# Engineering an antibody Fv against a putative nucleotidyl transferase

The target was a putative nucleotidyl transferase from the Stenosarchaea group, possibly a single domain of it.

Target sequence: MEQITDKKVKDWIDRFLAVIKEKYSPEKVLLFESRARGDNLIDSDVDLIIMSEKFEGINWLKRIRDVAVYWEGLVPLEPICYTPAEFEEKRR

Starting Fv, numbered sequentially along each chain: VH: EVQLVQSGAELKKPGESLKISCKASGYSFTDHHIVWVRQMPGEGLEWMGSILPDTDSTRYSLSFEGRVTFSVDKSTTTAYLQWSSLKVSDSAIYYCARAVWGIHTNRYLDPWGQGTLVTVSS VL: DIVMTQSPSSLSASVGDRVTITCRASQSINSYLNWYQQKPGKAPKVLIYAASSLESGIPSRFSGSGSGSHFTLTISSLQPEDFATYYCQESYSGPLYTFGQGTKVEIK

Modelled complex:
Amino acid sequence: MEQITDKKVKDWIDRFLAVIKEKYSPEKVLLFESRARGDNLIDSDVDLIIMSEKFEGINWLKRIRDVAVYWEGLVPLEPICYTPAEFEEKRR
Amino acid sequence: EVQLVQSGAELKKPGESLKISCKASGYSFTDHHIVWVRQMPGEGLEWMGSILPDTDSTRYSLSFEGRVTFSVDKSTTTAYLQWSSLKVSDSAIYYCARAVWGIHTNRYLDPWGQGTLVTVSS
Amino acid sequence: DIVMTQSPSSLSASVGDRVTITCRASQSINSYLNWYQQKPGKAPKVLIYAASSLESGIPSRFSGSGSGSHFTLTISSLQPEDFATYYCQESYSGPLYTFGQGTKVEIK
């Protein structure tokens, strides 16, 4: 069985972010890696926060679905999609 | 009403190229992934990968990466699966299917094309 | 990759029997599990999505249950048209559409 490498995951993230920048013109994108395994293996989740004014008026689930269709990776993607105003209200 | 219609059966020799088609109708073609699935004779279903027509973005299973190519033609709402050099082990039925949203971010395959039988023999 | 394992690989049953097929995932997939039916010479069709949601037009004798890594498909009273091969398939958040190896339900 073939192995998913750090290089493959980075390539998937780079291609994904290129599409997101084109479609959503995000003010900010924050990348997190899951620490569930605590090692270097590449079957961890990819977590993202995407901030864009283009999410205004769109339901949170629809935001996630609309973004997720562009993900090409073979590991789970967990995006969180805010407007900049929503993110500032979190203050955390 | 929503349909995926695949091209007809193929009889090929090893080393030949092949491109089979999946014509979609009855829905917004660019909004949904097209998924390709292989079924070898007498065996189960194998996910090969997917393509999103909107951006031509592809996702290949590790077993098929570098072995096949997916493409689409948005003007004819047709998806394609192609090989540059067929092997006898490529003999199988190949299905296309549309990925749709279920609950939350669950996706499932509906509908499926009728399948394309590819036979590769010396 | 997620490995999906079905059991049994095949079974024989009579019309009216209650049939249960299991599917195990090599890791938690929450409720992101679909069930398909395939009759000989035909394309598969979806029965159940998201572990327990019955697709429109599928008879209510089909039901699905489970979450995490253990799932079941139940046919409460087998009908003649239900003799087929059944596949589970994971759809865990974005990346994979891995199928189980299938369970063939045959006439006893």

All structures and binding effects described here came from computation, and none was measured.

Round 1. VH G102W + VL Y92I + VL P95W lowered predicted affinity relative to the starting design, the first reference. The Fv adopted a different pose, and the backbone hydrogen bond from VH G102 to target R65 disappeared. VL I92 lay against target I42 and L74 instead of P76, while VL W95 reached target W71 and E72. These new contacts apparently did not compensate for the lost arrangement.

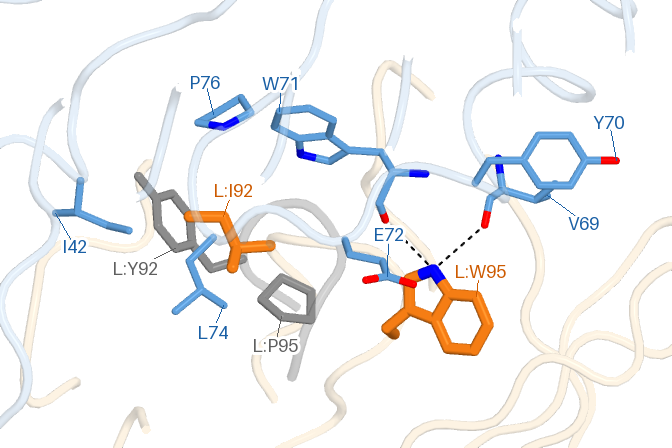
VL Y92I + VL P95W near target I42, W71, E72, L74 and P76, with the old binder laid onto the new pose (old side chains gray, new ones orange, target residues blue). The close-ups each come from a single predicted structure, whose polar contacts are dashed; only those that persist from model to model count as bonds in the text.

Round 2. VH D54S + VH T55N + VL S93K left predicted affinity about the same, and the reference stood. VH D54 had formed a salt bridge with target K23 and a hydrogen bond with Y70, which serine gave up; VH N55 still rested on Y70. VL K93, unlike the serine before it, formed salt bridges with target D45 and E78. Gains on VL may have offset losses on VH.

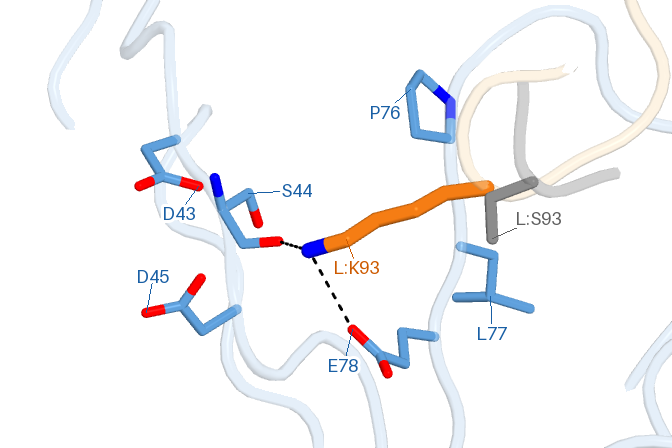
VL S93K beside target D45, P76, L77 and E78.

Round 3. The predicted effect of VH D54F + VH T105N + VH R107K was strongly negative. No reliable pose emerged. Phenylalanine could not pair with target K23 as the aspartate had, a plausible cost, whereas the other replaced residues had only grazed the target.

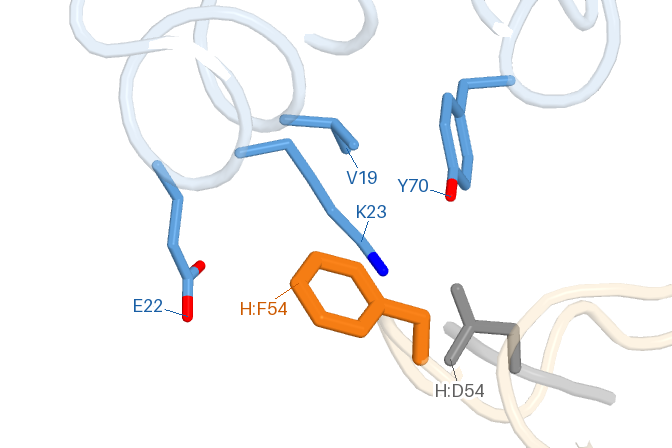
VH D54F with target V19, E22, K23 and Y70.

Round 4. VH D54M + VL L96F came out behind in the prediction. The complex could not be modelled with confidence. Methionine removed the charge facing target K23, and phenylalanine added bulk where VL L96 had fitted against target L74; either could have been responsible.

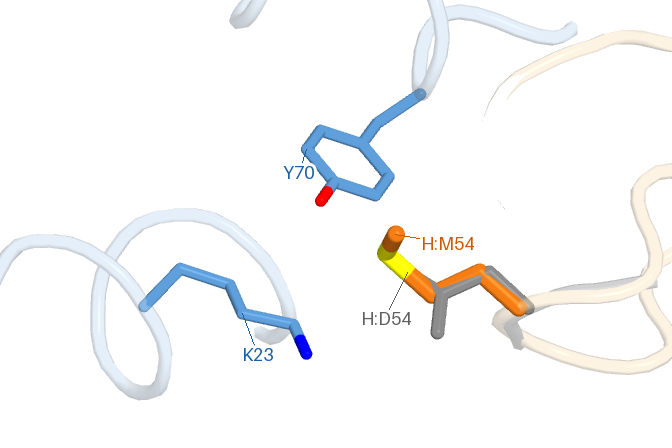
VH D54M with target K23 and Y70.

Round 5. VL S93F + VL G94P was computed to be favorable and became the reference. The serine had only brushed target P76, and the glycine had made no lasting contact. VL F93 now lay against target I64, A68 and P79, and VL P94 against W71, P76 and L77. Covering this nonpolar surface probably outweighed the loss of contact between VH W101 and target V69.

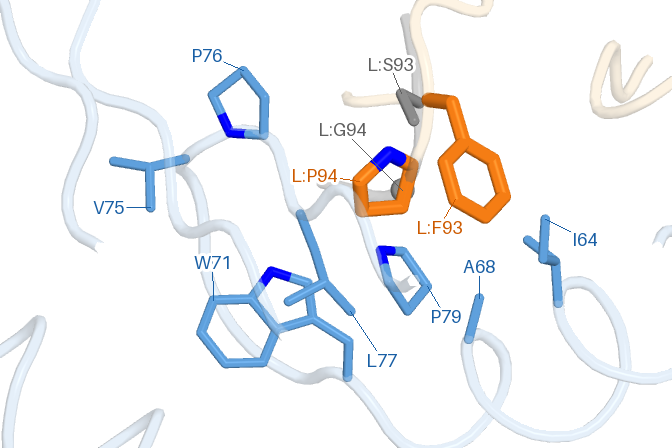
VL S93F + VL G94P among target I64, A68, W71, P76, L77 and P79.

Round 6. VH H33G + VH L52I was expected to reduce affinity sharply. No dependable pose was found. VH H33 had touched target V69 and hydrogen-bonded to its backbone, while VH L52 had covered V69 and Y70. Removing one side chain and reshaping the other probably left this patch poorly supported.

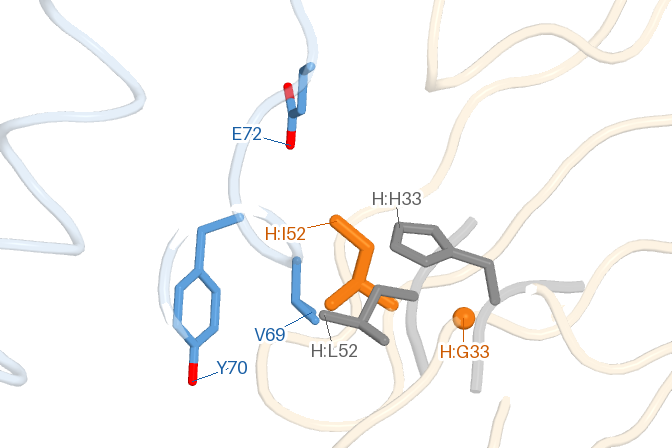
VH H33G + VH L52I near target V69, Y70 and E72.

Round 7. With VH L52E + VH S57K + VL P94L, predicted affinity was much lower. The pose was uncertain, leaving only the old contacts as a guide. The changes put a charge at a position facing target V69 and Y70, replaced the serine that had hydrogen-bonded to E72, and removed the proline beside W71.

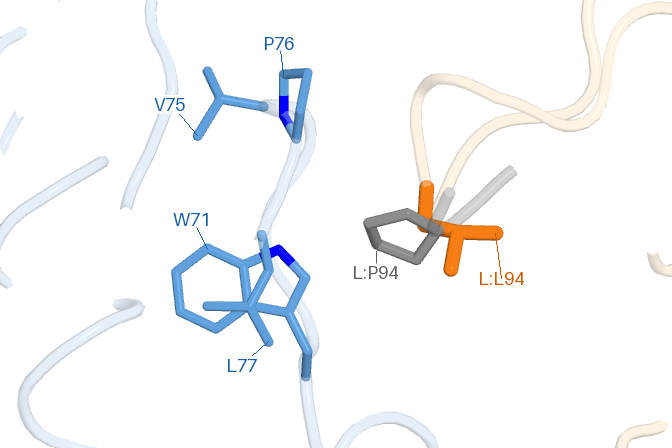
VL P94L, laid onto the earlier design's pose, near target W71, P76 and L77.

Round 8. VH D54I + VH W101F + VH T105A fell far behind in the prediction. It yielded no trustworthy pose. The charge opposite target K23 was again removed, and a smaller ring replaced the tryptophan lying against target R65. VH T105 had made only marginal contact, so its change seemed the least likely cause.

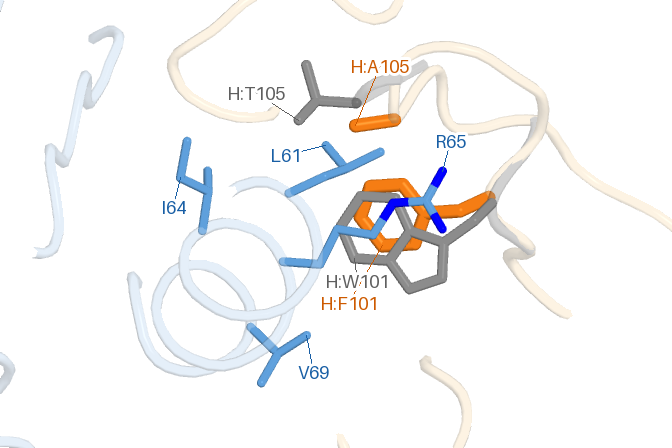
VH W101F + VH T105A, laid onto the earlier design's pose, near target L61, I64, R65 and V69.

Round 9. VH R107H + VL F93R was computed to be highly unfavorable. The Fv could not be placed reliably. VH R107 had scarcely reached target V69, but VL F93 had covered I64, A68 and P79. Losing that ring was the likelier cost, although charge alone was no explanation, since lysine had been accommodated there in round 2.

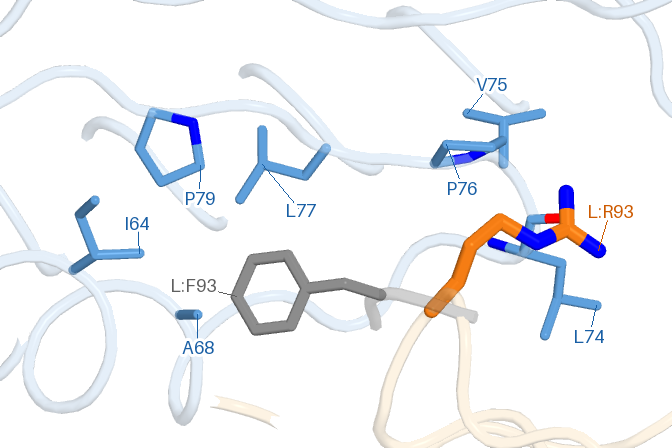
VL F93R, laid onto the earlier design's pose, near target I64, A68 and P79.

Round 10. For VH L52V + VL P94V, the predicted effect was markedly negative. VH V52 hardly reached target V69 and Y70, and VL V94 only skimmed W71 and G73, where proline had fitted closely against W71, P76 and L77. VL F93 also lost target A68. Valine's short, branched side chain seemed a poor fit at these sites.

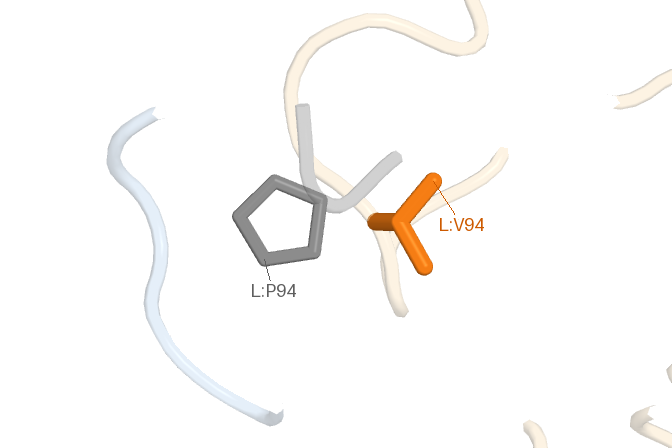
VL P94V, with the old binder laid onto the new pose and no target residue close enough to be drawn.

Round 11. VH H104M + VL P95S + VL L96V raised predicted affinity and became the reference. VH M104 kept the histidine's backbone hydrogen bond to target R65 and added contact with W60 and L61, suitable partners for a flexible, nonpolar side chain. VL S95 and VL V96 touched the target only lightly. The pose shifted: VH W47 left target L74, VL F93 settled on it, and VH R107 reached V69. The methionine was a plausible source of the gain, but was not tested alone.

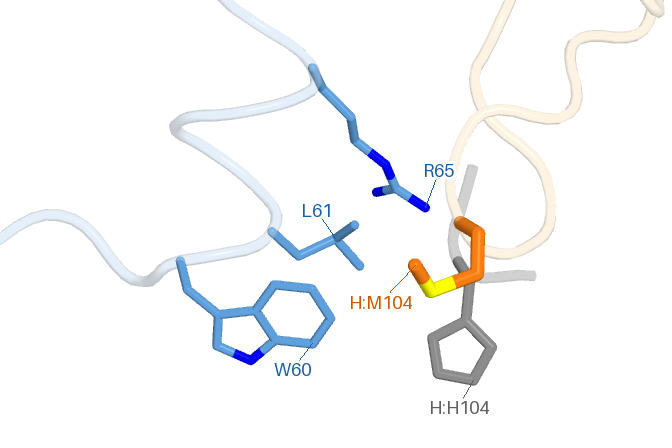
VH H104M with target W60, L61 and R65.

Round 12. VH H33W + VH G102N was expected to reduce affinity greatly. In a shifted pose, VH W33 hydrogen-bonded to the backbone of target V69 and lay against E72. However, VH N102 lost the glycine's backbone bond to target R65, and VH M104 came away from W60, L61 and R65. As in round 1, a side chain at VH 102 coincided with a displaced interface.

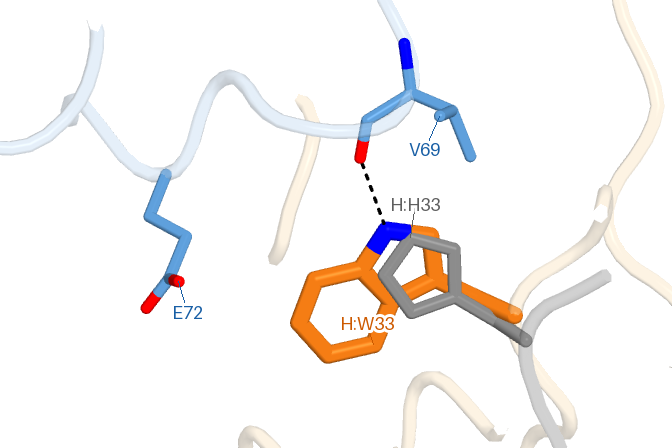
VH H33W beside target V69 and E72.

Round 13. Predicted affinity dropped steeply with VH D54L + VH T55W + VH S57R. The original residues had engaged target K23, Y70 and E72. In a different pose, VH L54 met target L74, VH W55 met G73 and P76, and VH R57 met A68 and V69. The larger side chains found new partners, but apparently none as suitable as the original polar network.

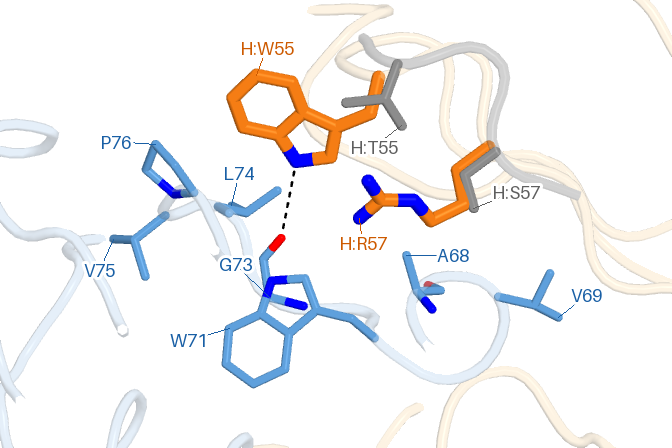
VH T55W + VH S57R near target A68, V69, G73 and P76, with the old binder laid onto the new pose.

Round 14. VH W101H + VH R107V + VL F93I had a negative predicted effect. VH H101 kept contact with target R65 and added V69, but VH V107 no longer reached V69. VL I93 retained target L74 while losing V75, and VH M104 lost L61 and its bond to R65. The smaller side chains seemed to loosen the interface as a whole.

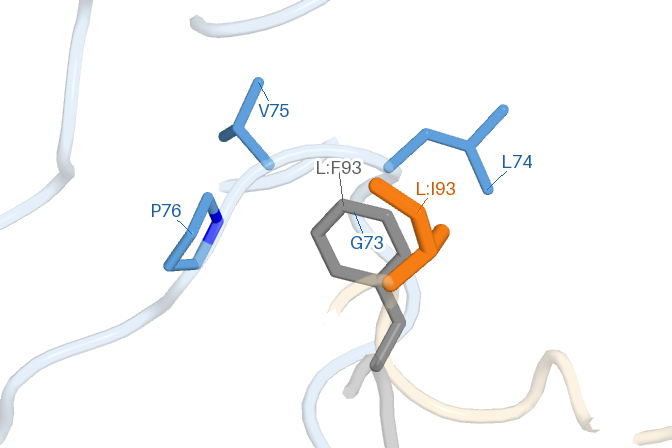
VL F93I beside target L74 and V75.

Round 15. VL F93Y + VL V96A came out far behind in the prediction. VL Y93 stayed on target L74 and V75 and added a hydrogen bond to the L74 backbone, while VL A96, like the valine, merely grazed L74. Although VH R107 lost target V69, the contacts did not explain so large a decline.

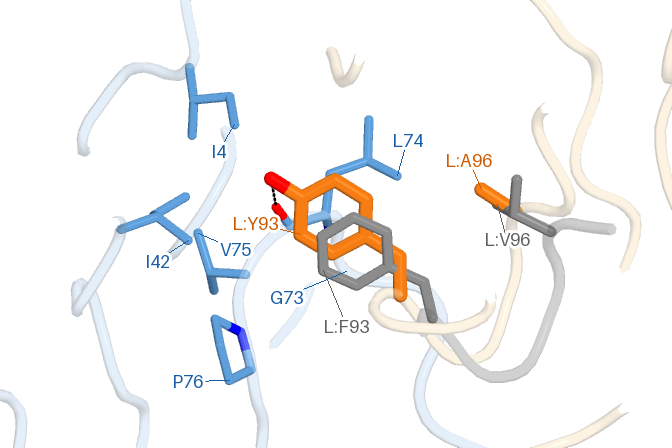
VL F93Y + VL V96A near target G73, L74, V75 and P76.

Round 16. VH D31M + VL P94M was expected to enhance affinity and became the reference. VH M31 lay against target Y70, whereas the aspartate had only brushed V69. VL M94 traded the proline's contact with target W71 for A68 and V69. VH W101 regained V69 as VH H33 and VH R107 lost it. The long, flexible methionines probably suited this nonpolar helix surface, though their separate contributions were unknown.

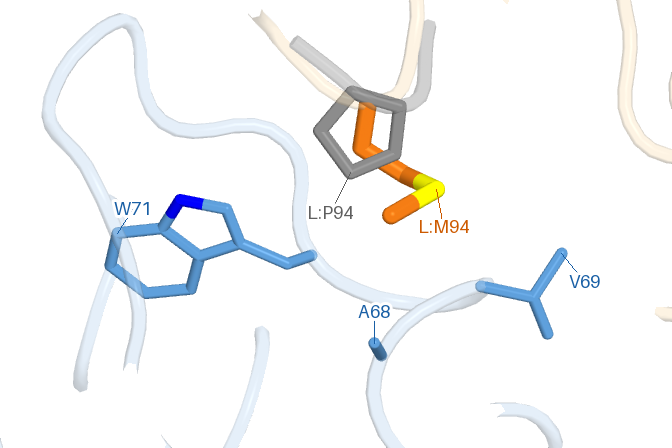
VL P94M with target A68, V69 and W71.

The best design came from round 16 and carried VH D31M + VH H104M + VL S93F + VL G94M + VL P95S + VL L96V. Its modelled interface was confident, and its predicted affinity was far higher than at the start.

Final sequence: VH: EVQLVQSGAELKKPGESLKISCKASGYSFTMHHIVWVRQMPGEGLEWMGSILPDTDSTRYSLSFEGRVTFSVDKSTTTAYLQWSSLKVSDSAIYYCARAVWGIMTNRYLDPWGQGTLVTVSS VL: DIVMTQSPSSLSASVGDRVTITCRASQSINSYLNWYQQKPGKAPKVLIYAASSLESGIPSRFSGSGSGSHFTLTISSLQPEDFATYYCQESYFMSVYTFGQGTKVEIK

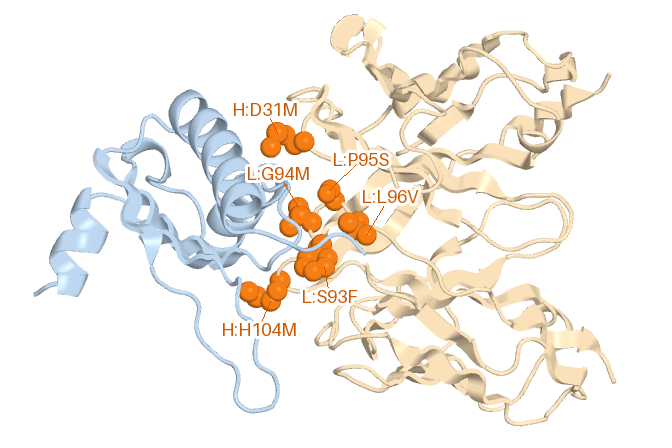
The final complex, with the target pale blue, the binder pale orange and the side chains that differ from the start as orange spheres.

The predictions favored broad nonpolar coverage of this target. Methionine at VH 104 met target W60 and L61, while VH M31, VH L52, VH W101 and VL M94 covered the stretch from A68 to Y70. Aromatic VL Y92 and VL F93 lay along the target loop from L74 to P76. Polar contacts completed the interface: VH D54 paired with target K23 and Y70, VH S57 and VH R59 with E72, and the backbones of VH G102 and VH M104 with R65.

Because changes always came in groups, the cautions remained inferences. The predictions disfavored designs with a nonpolar residue at VH 54, a side chain at VH 102, long basic residues at VH 57, valine or leucine at VL 94, or replacements for VH H33, VH L52, VH W101 or VL F93. They favored adding nonpolar reach from positions that had little side-chain contact, while keeping the polar anchors in place.